# Side-chain changes in a minibinder against copper resistance protein C

The target is copper resistance protein C from Dyella.

Target sequence: MSLRHHFGTFLIAAACTVASLSASAHAILIDSTPKLNDTVSAGHVDMVFTYNSKIDQHRSRIVLVKEDKSETVLTIAANNTKPNELDTHADLTPGTYTIRWQALALDGHITRGDVPFTVTP

Starting binder sequence: SAFMRRLAIAEANVALNAREHGWSAAETRGRMEHSFRAIVALSGPGPADLRKAEREMERFLRDFLQ

Backbone model:
């Protein structure tokens, strides 16, 4: 039985005990489409943001930031089957964009982050 | 790999929100480890990838929390 294996498990378990009381309070982005710094084709772009826990889809926010810094709040589609995801879309011309997301955890705590990406013809 | 990409995304977002919200070291570690568990569940990595990711997560926490 490997000491390194138990050492890693032991550390994670101890931290998880403390964090369990806190971690249920905040949602952390763990995956997205477009990916961080992705390049996608122009036109209709479907977007998905996946979190480590359930979020309030109705009260979370996705903002598209364009190269000229103008902002558009995107409409989030209801997704009753994947309560840890925000689904949206936009019709995009070529350019550089940043999604600025704000996730509301079910107990009212907010997290936020950015996903820059590029649209090509 | 998708598994390691998800880890990098989570690390960036833990760092951002820890600074914005003033999370303690314990809170930051907890959020990172909760994210790690979620990524493992989503990705289903093999033992070698899991071990590599554990080392990367410990490096992140060591560097960020110093």
């Amino acid at each position: 039985m490997s000491l390194r294996h138990h050492f890693g498990t032991f550390l994670i378990a101890a931290a998880c005990t403390v964090a369990s009381l806190s971690a249920s309070a905040h949602a952390i982005l763990i995956d997205s489409t477009p990916k961080l710094n992705d390049t996608v084709s122009a036109g209709h772009v479907d977007m998905v943001f996946t979190y480590n826990s359930k979020i309030d889809q109705h009260r979370s926010r996705i903002v598209l930031v364009k190269e000229d810094k103008s902002e558009t709040v995107l409409t989030i589609a209801a997704n009753n089957t994947k309560p840890n995801e925000l689904d949206t879309h936009a019709d995009l011309t070529p350019g550089t964009y940043t999604i600025r997301w704000q996730a509301l955890a079910l107990d009212g705590h907010i997290t936020r982050g950015d996903v820059p990406f590029t649209v090509t013809p | 790999s998708a598994f390691m990409r998800r880890l990098a995304i989570a690390e960036a977002n833990v760092a951002l929100n820890a600074r914005e919200h003033g999370w303690s070291a314990a809170e930051t570690r907890g959020r990172m480890e909760h994210s790690f568990r979620a990524i493992v569940a989503l990705s289903g990595p093999g033992p070698a990838d899991l071990r590599k990711a554990e080392r990367e997560m410990e490096r992140f926490l060591r560097d960020f929390l110093q």

All structures and outcomes here are computed predictions, and none has been tested by experiment.

## 1. p.Val14Arg

For the binder in complex with the target, p.Val14Arg is predicted to be a strongly affinity-reducing change. In the starting design, Val14 on binder helix 1 rests against target Ile28. With arginine there, no reliable complex emerges. A long, charged side chain probably fits poorly where a compact hydrophobic one meets isoleucine. The starting design remains the best so far.

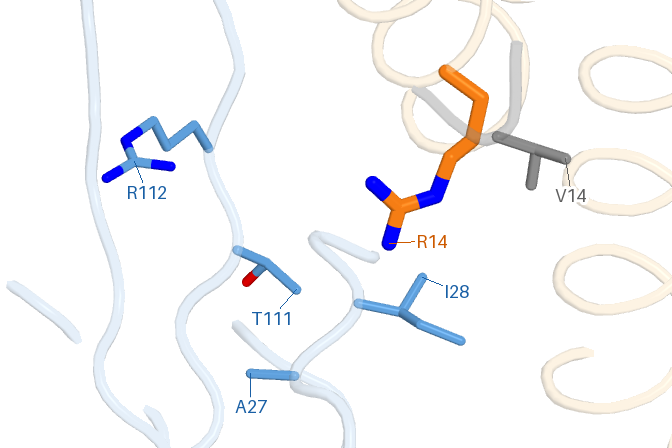
Close-up of p.Val14Arg, with the old side chain in gray, the new one in orange, and target Ala27, Ile28, Thr111 and Arg112 in blue. These views use one predicted model apiece and draw its polar contacts as dashes; a bond that most other predictions lack is treated as absent in the text.

## 2. p.Ser35Tyr

The p.Ser35Tyr mutant is expected to associate with the target far less readily than the best design so far. Ser35, on binder helix 2, forms a hydrogen bond with target Asn52, whereas the mutant cannot be placed with confidence. Tyrosine also has a hydroxyl, but carries it on a large ring that probably lacks room here. Serine stays.

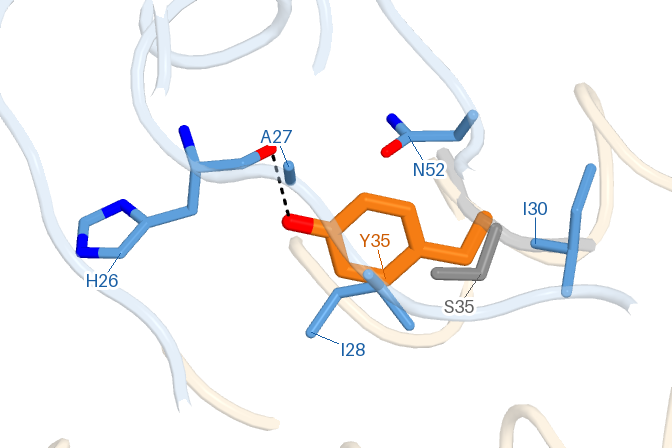
The p.Ser35Tyr site with target His26, Ala27, Ile28, Ile30 and Asn52.

## 3. p.Glu33Arg

Mutant p.Glu33Arg versus the best design so far: predicted to be far worse. Glu33 on binder helix 2 has no lasting contact with the target, yet reversing its charge leaves the binding mode uncertain. The contacts do not explain this, although a disturbed charge balance within the binder is one possibility. The change is dropped.

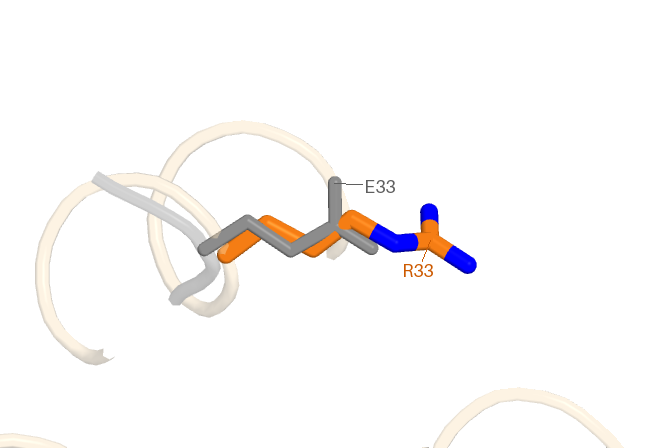
The p.Glu33Arg site, with the old binder overlaid on the new pose and no target residue near enough to draw.

## 4. p.Ser35Asn

In the modelled complex, p.Ser35Asn is a sharply affinity-reducing change. Asparagine could in principle replace the hydrogen bond from binder Ser35 to target Asn52, but the mutant finds no dependable position on the target. Both larger replacements fare badly, which suggests that small size matters here as well as polarity. Ser35 is kept.

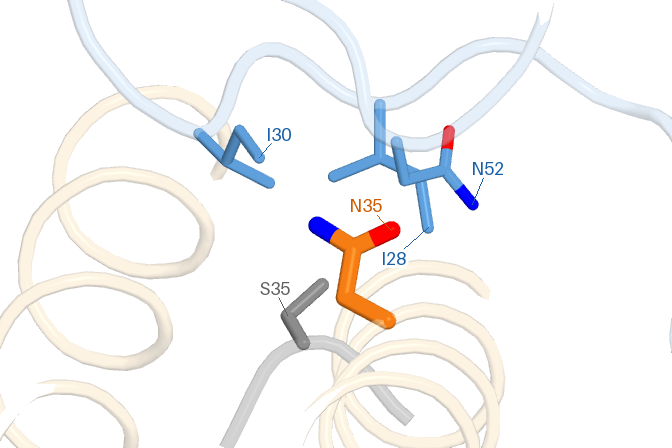
The p.Ser35Asn change beside target Ile28, Ile30 and Asn52.

## 5. p.Ile39Tyr

With p.Ile39Tyr, the binder is predicted to associate much less readily than the best design so far. Ile39 on helix 2 makes a hydrophobic contact with target Ile30, and the tyrosine version yields no convincing arrangement. The longer ring and its polar tip may spoil a close fit between two aliphatic side chains. Isoleucine stays.

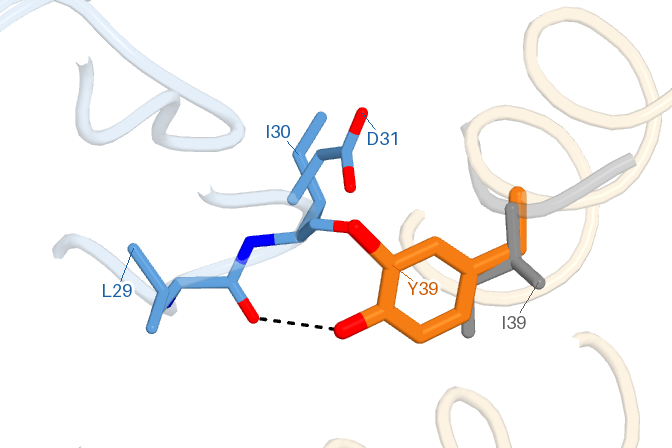
The p.Ile39Tyr site with target Leu29, Ile30 and Asp31, the old binder superimposed on the new pose.

## 6. p.Asn17Glu

Against the best design so far, p.Asn17Glu is computed to be far worse. Asn17 on binder helix 1 lies against target Thr111 and hydrogen-bonds to the backbone of Arg112. Glutamate does neither and touches target Ile28 instead. Binder His21 also loses its bond to the target Ile110 backbone, while binder Ile9 and Trp23 lose contact with target Leu29 and Ile28, respectively.

A new bond from binder Asn13 to the target Leu29 backbone does not compensate. Glutamate is longer and lacks the amide hydrogen-bond donor, which probably unsettles the fit along this target strand. Asn17 is retained.

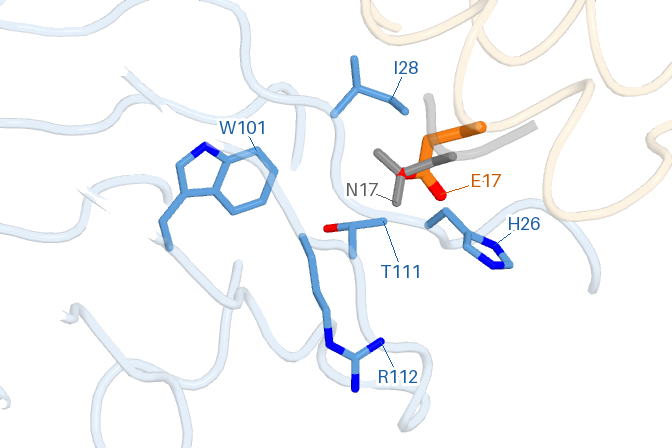
The p.Asn17Glu change among target His26, Ile28, Trp101, Thr111 and Arg112.

## 7. p.Gly30Phe

For the bound design, p.Gly30Phe is predicted to be an affinity-enhancing change. Gly30 on binder helix 2 makes no persistent target contact, whereas phenylalanine reaches Ser24 in a target loop. Binder Asn13 also gains packing against target Ile28 and Leu29 and a bond to the Leu29 backbone. The ring probably buries more surface, and replacing flexible glycine may steady the helix. This mutant becomes the best design so far.

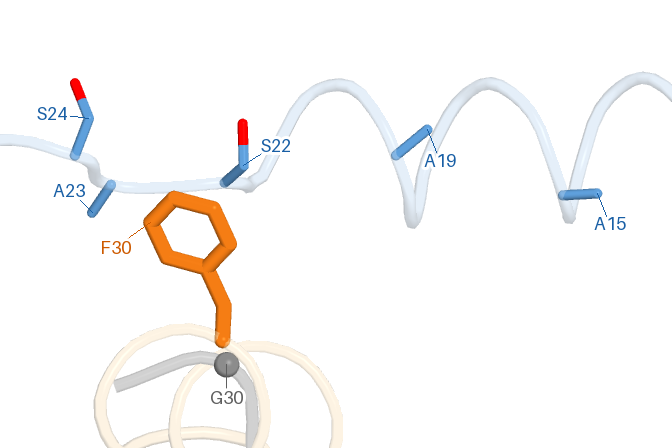
The p.Gly30Phe site with target Ala15, Ala19, Ser22, Ala23 and Ser24.

## 8. p.Asp49Ala

The p.Asp49Ala mutant is modelled as associating far less readily than the best design so far, which now carries Phe30. Neither residue at this position on binder helix 3 holds a target contact, though binder Asn13 loses its contacts with target Ile28 and Leu29. The effect appears indirect, and the contacts leave its size unexplained. Aspartate, which may support the binder's fold, stays.

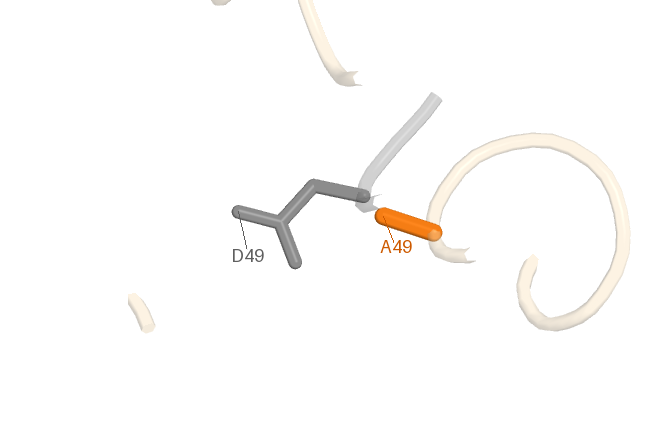
The p.Asp49Ala site, with no target residue close enough to show.

## 9. p.Ala38Trp

Mutant p.Ala38Trp versus the best design so far: far worse in the prediction. Ala38 on binder helix 2 sits against target Asn52. Tryptophan keeps that contact, reaches target Ile30 and Asn84, and bonds to the Asn52 backbone, but binder His34 loses its hydrogen bond to Asn52. The bulky ring probably crowds a snug site, outweighing the added contacts. Alanine is kept.

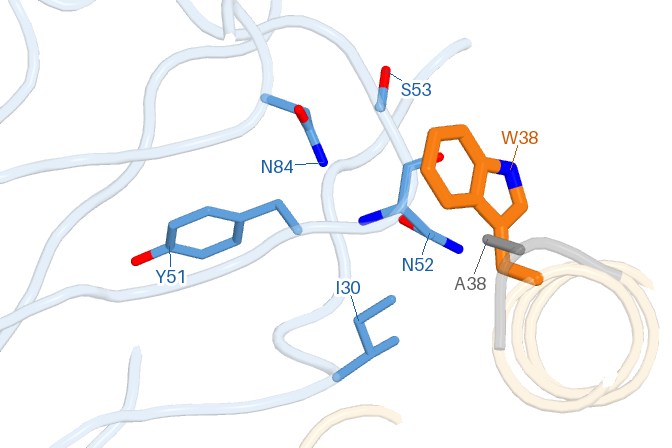
The p.Ala38Trp change with target Ile30, Tyr51, Asn52, Ser53 and Asn84.

## 10. p.Phe30Gln

In the computed complex, p.Phe30Gln is an affinity-reducing change. Glutamine gives up the ring's contact with target Ser24, and binder Asn13 loses its hold on target Ile28 and Leu29, although binder His34 gains a bond to the target Asn52 backbone. Glutamine suits helices well, so the advantage of phenylalanine over glycine probably involves packing as well as any helix stabilization. Phe30 stays.

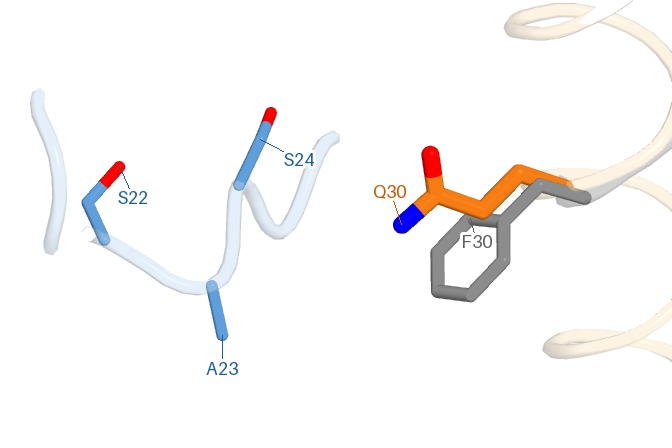
The p.Phe30Gln site beside target Ser22, Ala23 and Ser24.

## 11. p.Arg31Asp

The p.Arg31Asp mutant is predicted to associate more readily than the best design so far. Arg31 on binder helix 2 bonds to the target Ser24 backbone and leans on His26. Aspartate still touches target His26 and hydrogen-bonds to both its backbone and its side chain, suggesting that a short acceptor suits this loop.

Binder Trp23 gains contact with target Thr111, and binder Phe30 and His34 both meet target Ala25. The contacts of binder Asn13 with target Ile28 and Leu29 fade, so they are apparently not essential. Asp31 is carried forward alongside Phe30.

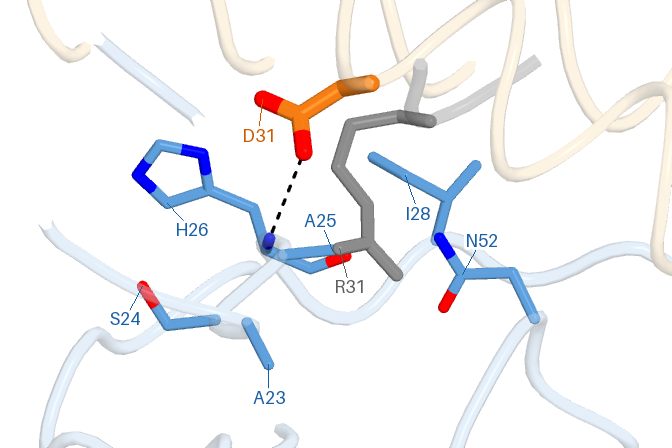
The p.Arg31Asp change with target Ala23, Ser24, Ala25, His26, Ile28 and Asn52.

## 12. p.Glu20Asp

Compared with the best design so far, p.Glu20Asp is computed to be about equivalent. Glu20 on binder helix 1 lies along target Arg112 and forms a salt bridge with it. The shorter aspartate loses the packing but keeps the bridge, while binder Phe30 and Ser35 pick up target Ser24 and Ile28, respectively. Charge may matter more than length here. The design keeps Glu20.

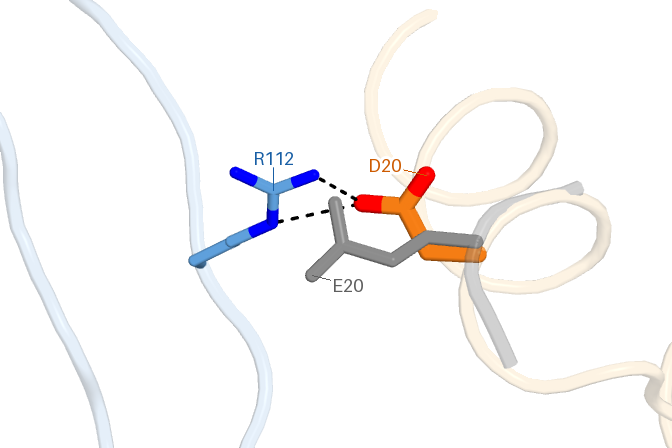
The p.Glu20Asp change next to target Arg112.

## 13. p.Arg29Asp

For the binder on its target, p.Arg29Asp is expected to reduce affinity. Neither side chain at this helix 2 position engages the target steadily, and the only contact gained is a hydrogen bond from binder His34 to target Asn52. That does not account for the decline, which might reflect aspartate's weaker tendency to form helices. Arg29 remains.

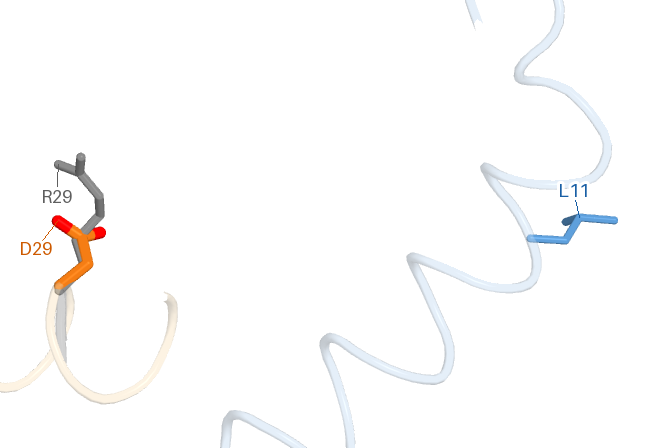
The p.Arg29Asp site with target Leu11.

## 14. p.Asn13Asp

With p.Asn13Asp, the binder is predicted to associate far less readily than the best design so far. Asn13 on helix 1 only grazes target Ile28, Leu29, Trp101, Arg112 and Gly113, yet the mutant has no trustworthy bound structure. The two side chains are similar in size, so the likely cost is a partly buried charge or a lost hydrogen-bond donor. Asparagine stays.

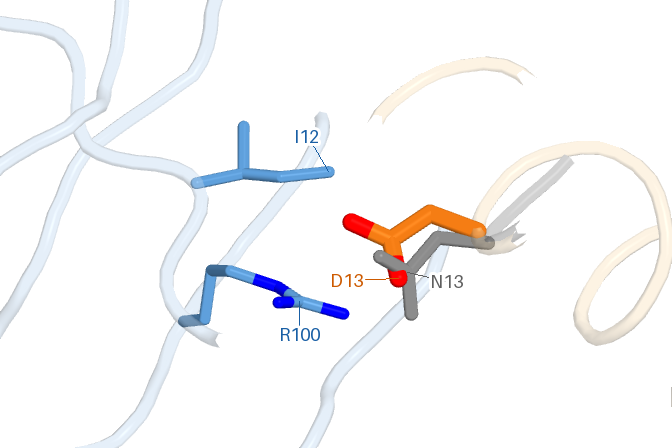
The p.Asn13Asp site with target Ile12 and Arg100, the old binder aligned onto the new pose.

## 15. p.Arg5Ala

Mutant p.Arg5Ala versus the best design so far: predicted to be roughly equal. Arg5 on binder helix 1 forms a salt bridge with target Asp31 but also presses against the positively charged target Lys35. Alanine reaches neither, so the lost attraction and the relieved repulsion may cancel. The change is not adopted.

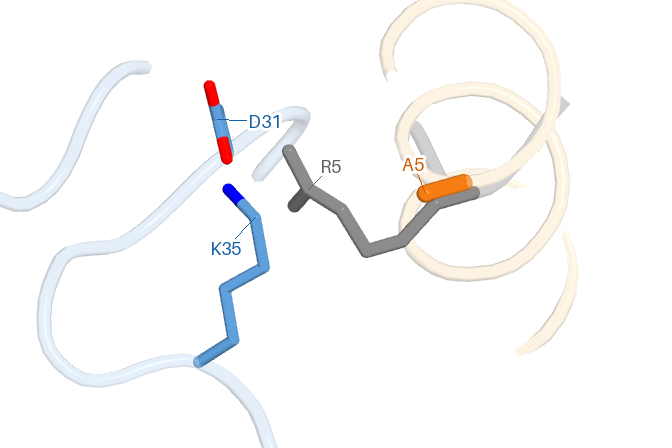
The p.Arg5Ala change beside target Asp31 and Lys35.

## 16. p.Val14Glu

In the modelled complex, p.Val14Glu lowers affinity. Glutamate merely brushes target Ile28, where valine packs against it. Elsewhere, binder Asn13 and His34 gain bonds to the backbones of target Leu29 and Asn52, respectively, and binder Glu27 meets target His26. Since both charged replacements do worse than valine, this position probably needs a compact nonpolar side chain. Val14 is kept.

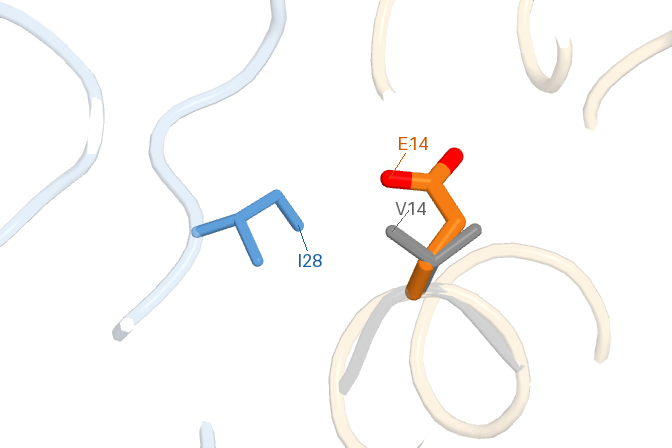
The p.Val14Glu site with target Ile28.

## 17. p.Ser35Tyr

The p.Ser35Tyr mutant, this time carrying Phe30 and Asp31, is expected to associate much less readily than the best design so far. Binder Ser35 still bonds to target Asn52 before the change, and tyrosine again leaves the complex unresolved. The earlier changes on helix 2 apparently make no room for the ring. Serine stays.

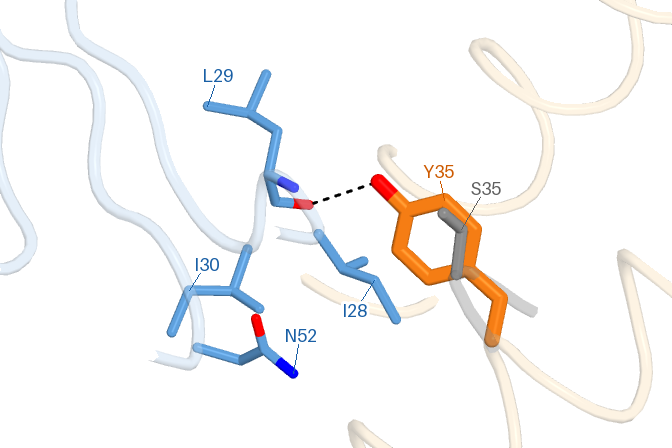
The p.Ser35Tyr change with target Ile28, Leu29, Ile30 and Asn52.

## 18. p.His34Gln

Against the best design so far, p.His34Gln comes out about level in the prediction. His34 on binder helix 2 touches target Ala25 and Asn52. Glutamine preserves both contacts and adds hydrogen bonds to the backbone and side chain of Asn52. These may simply replace bonds to water, bringing little net gain. His34 remains.

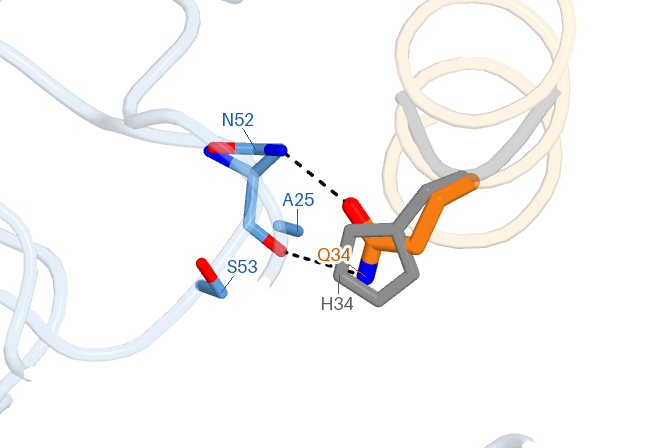
The p.His34Gln site with target Ala25, Asn52 and Ser53.

## 19. p.His34Asn

For the binder in complex with the target, p.His34Asn is predicted to be a roughly affinity-neutral change. Asparagine loses histidine's packing against target Ala25 and only skims Asn52 and Ser53, while binder Phe30 and Ser35 gain contact with target Ser24 and Ile28, respectively. Position 34 seems tolerant of these polar side chains. The change is not carried forward.

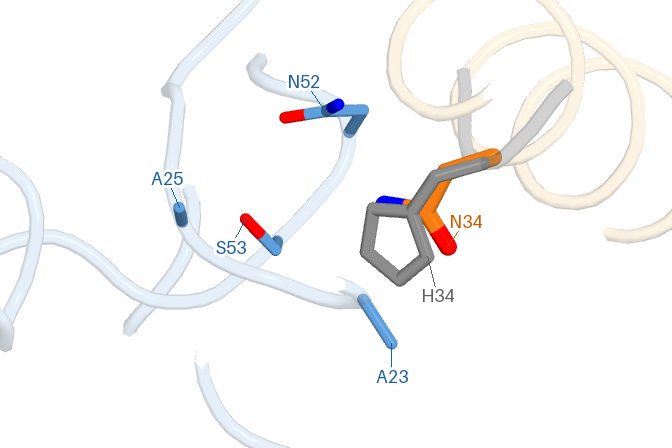
The p.His34Asn change with target Ala23, Ala25, Asn52 and Ser53.

## The best design and what the target favors

The best design overall is p.Gly30Phe/p.Arg31Asp, which ranks far above the starting design and has a confidently predicted interface.

Final binder sequence: SAFMRRLAIAEANVALNAREHGWSAAETRFDMEHSFRAIVALSGPGPADLRKAEREMERFLRDFLQ

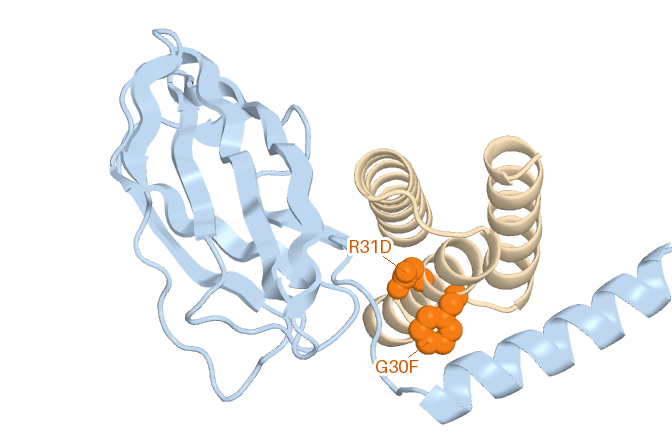
The whole final complex, with the target in pale blue, the binder in pale orange and the p.Gly30Phe/p.Arg31Asp side chains as orange spheres.

The predictions favor aliphatic side chains over target Ile28, Leu29 and Ile30, supplied by binder Val14, Ile39 and the unvaried Ile9. Beside this patch they favor neutral amides at binder positions 13 and 17, with Asn17 bonding to the backbone of the target strand that runs from Ile110 to Arg112. Either acidic residue at binder position 20 pairs with target Arg112. Binder Arg6, His21 and Trp23 also make contacts, but their preferences are untested.

At the target loop from Ser24 to His26, the predictions favor an aromatic ring at binder position 30 and a short hydrogen-bond acceptor at 31. Facing target Asn52, they favor small residues at binder positions 35 and 38. Binder position 34 accepts histidine, glutamine or asparagine, and position 5 tolerates alanine.

The changes to avoid in the binder, by these predictions, are charge at positions 13, 14 and 17 and extra bulk at 35, 38 and 39, even when it adds contacts. Binder Arg29, Glu33 and Asp49 are also best preserved, although none steadily touches the target.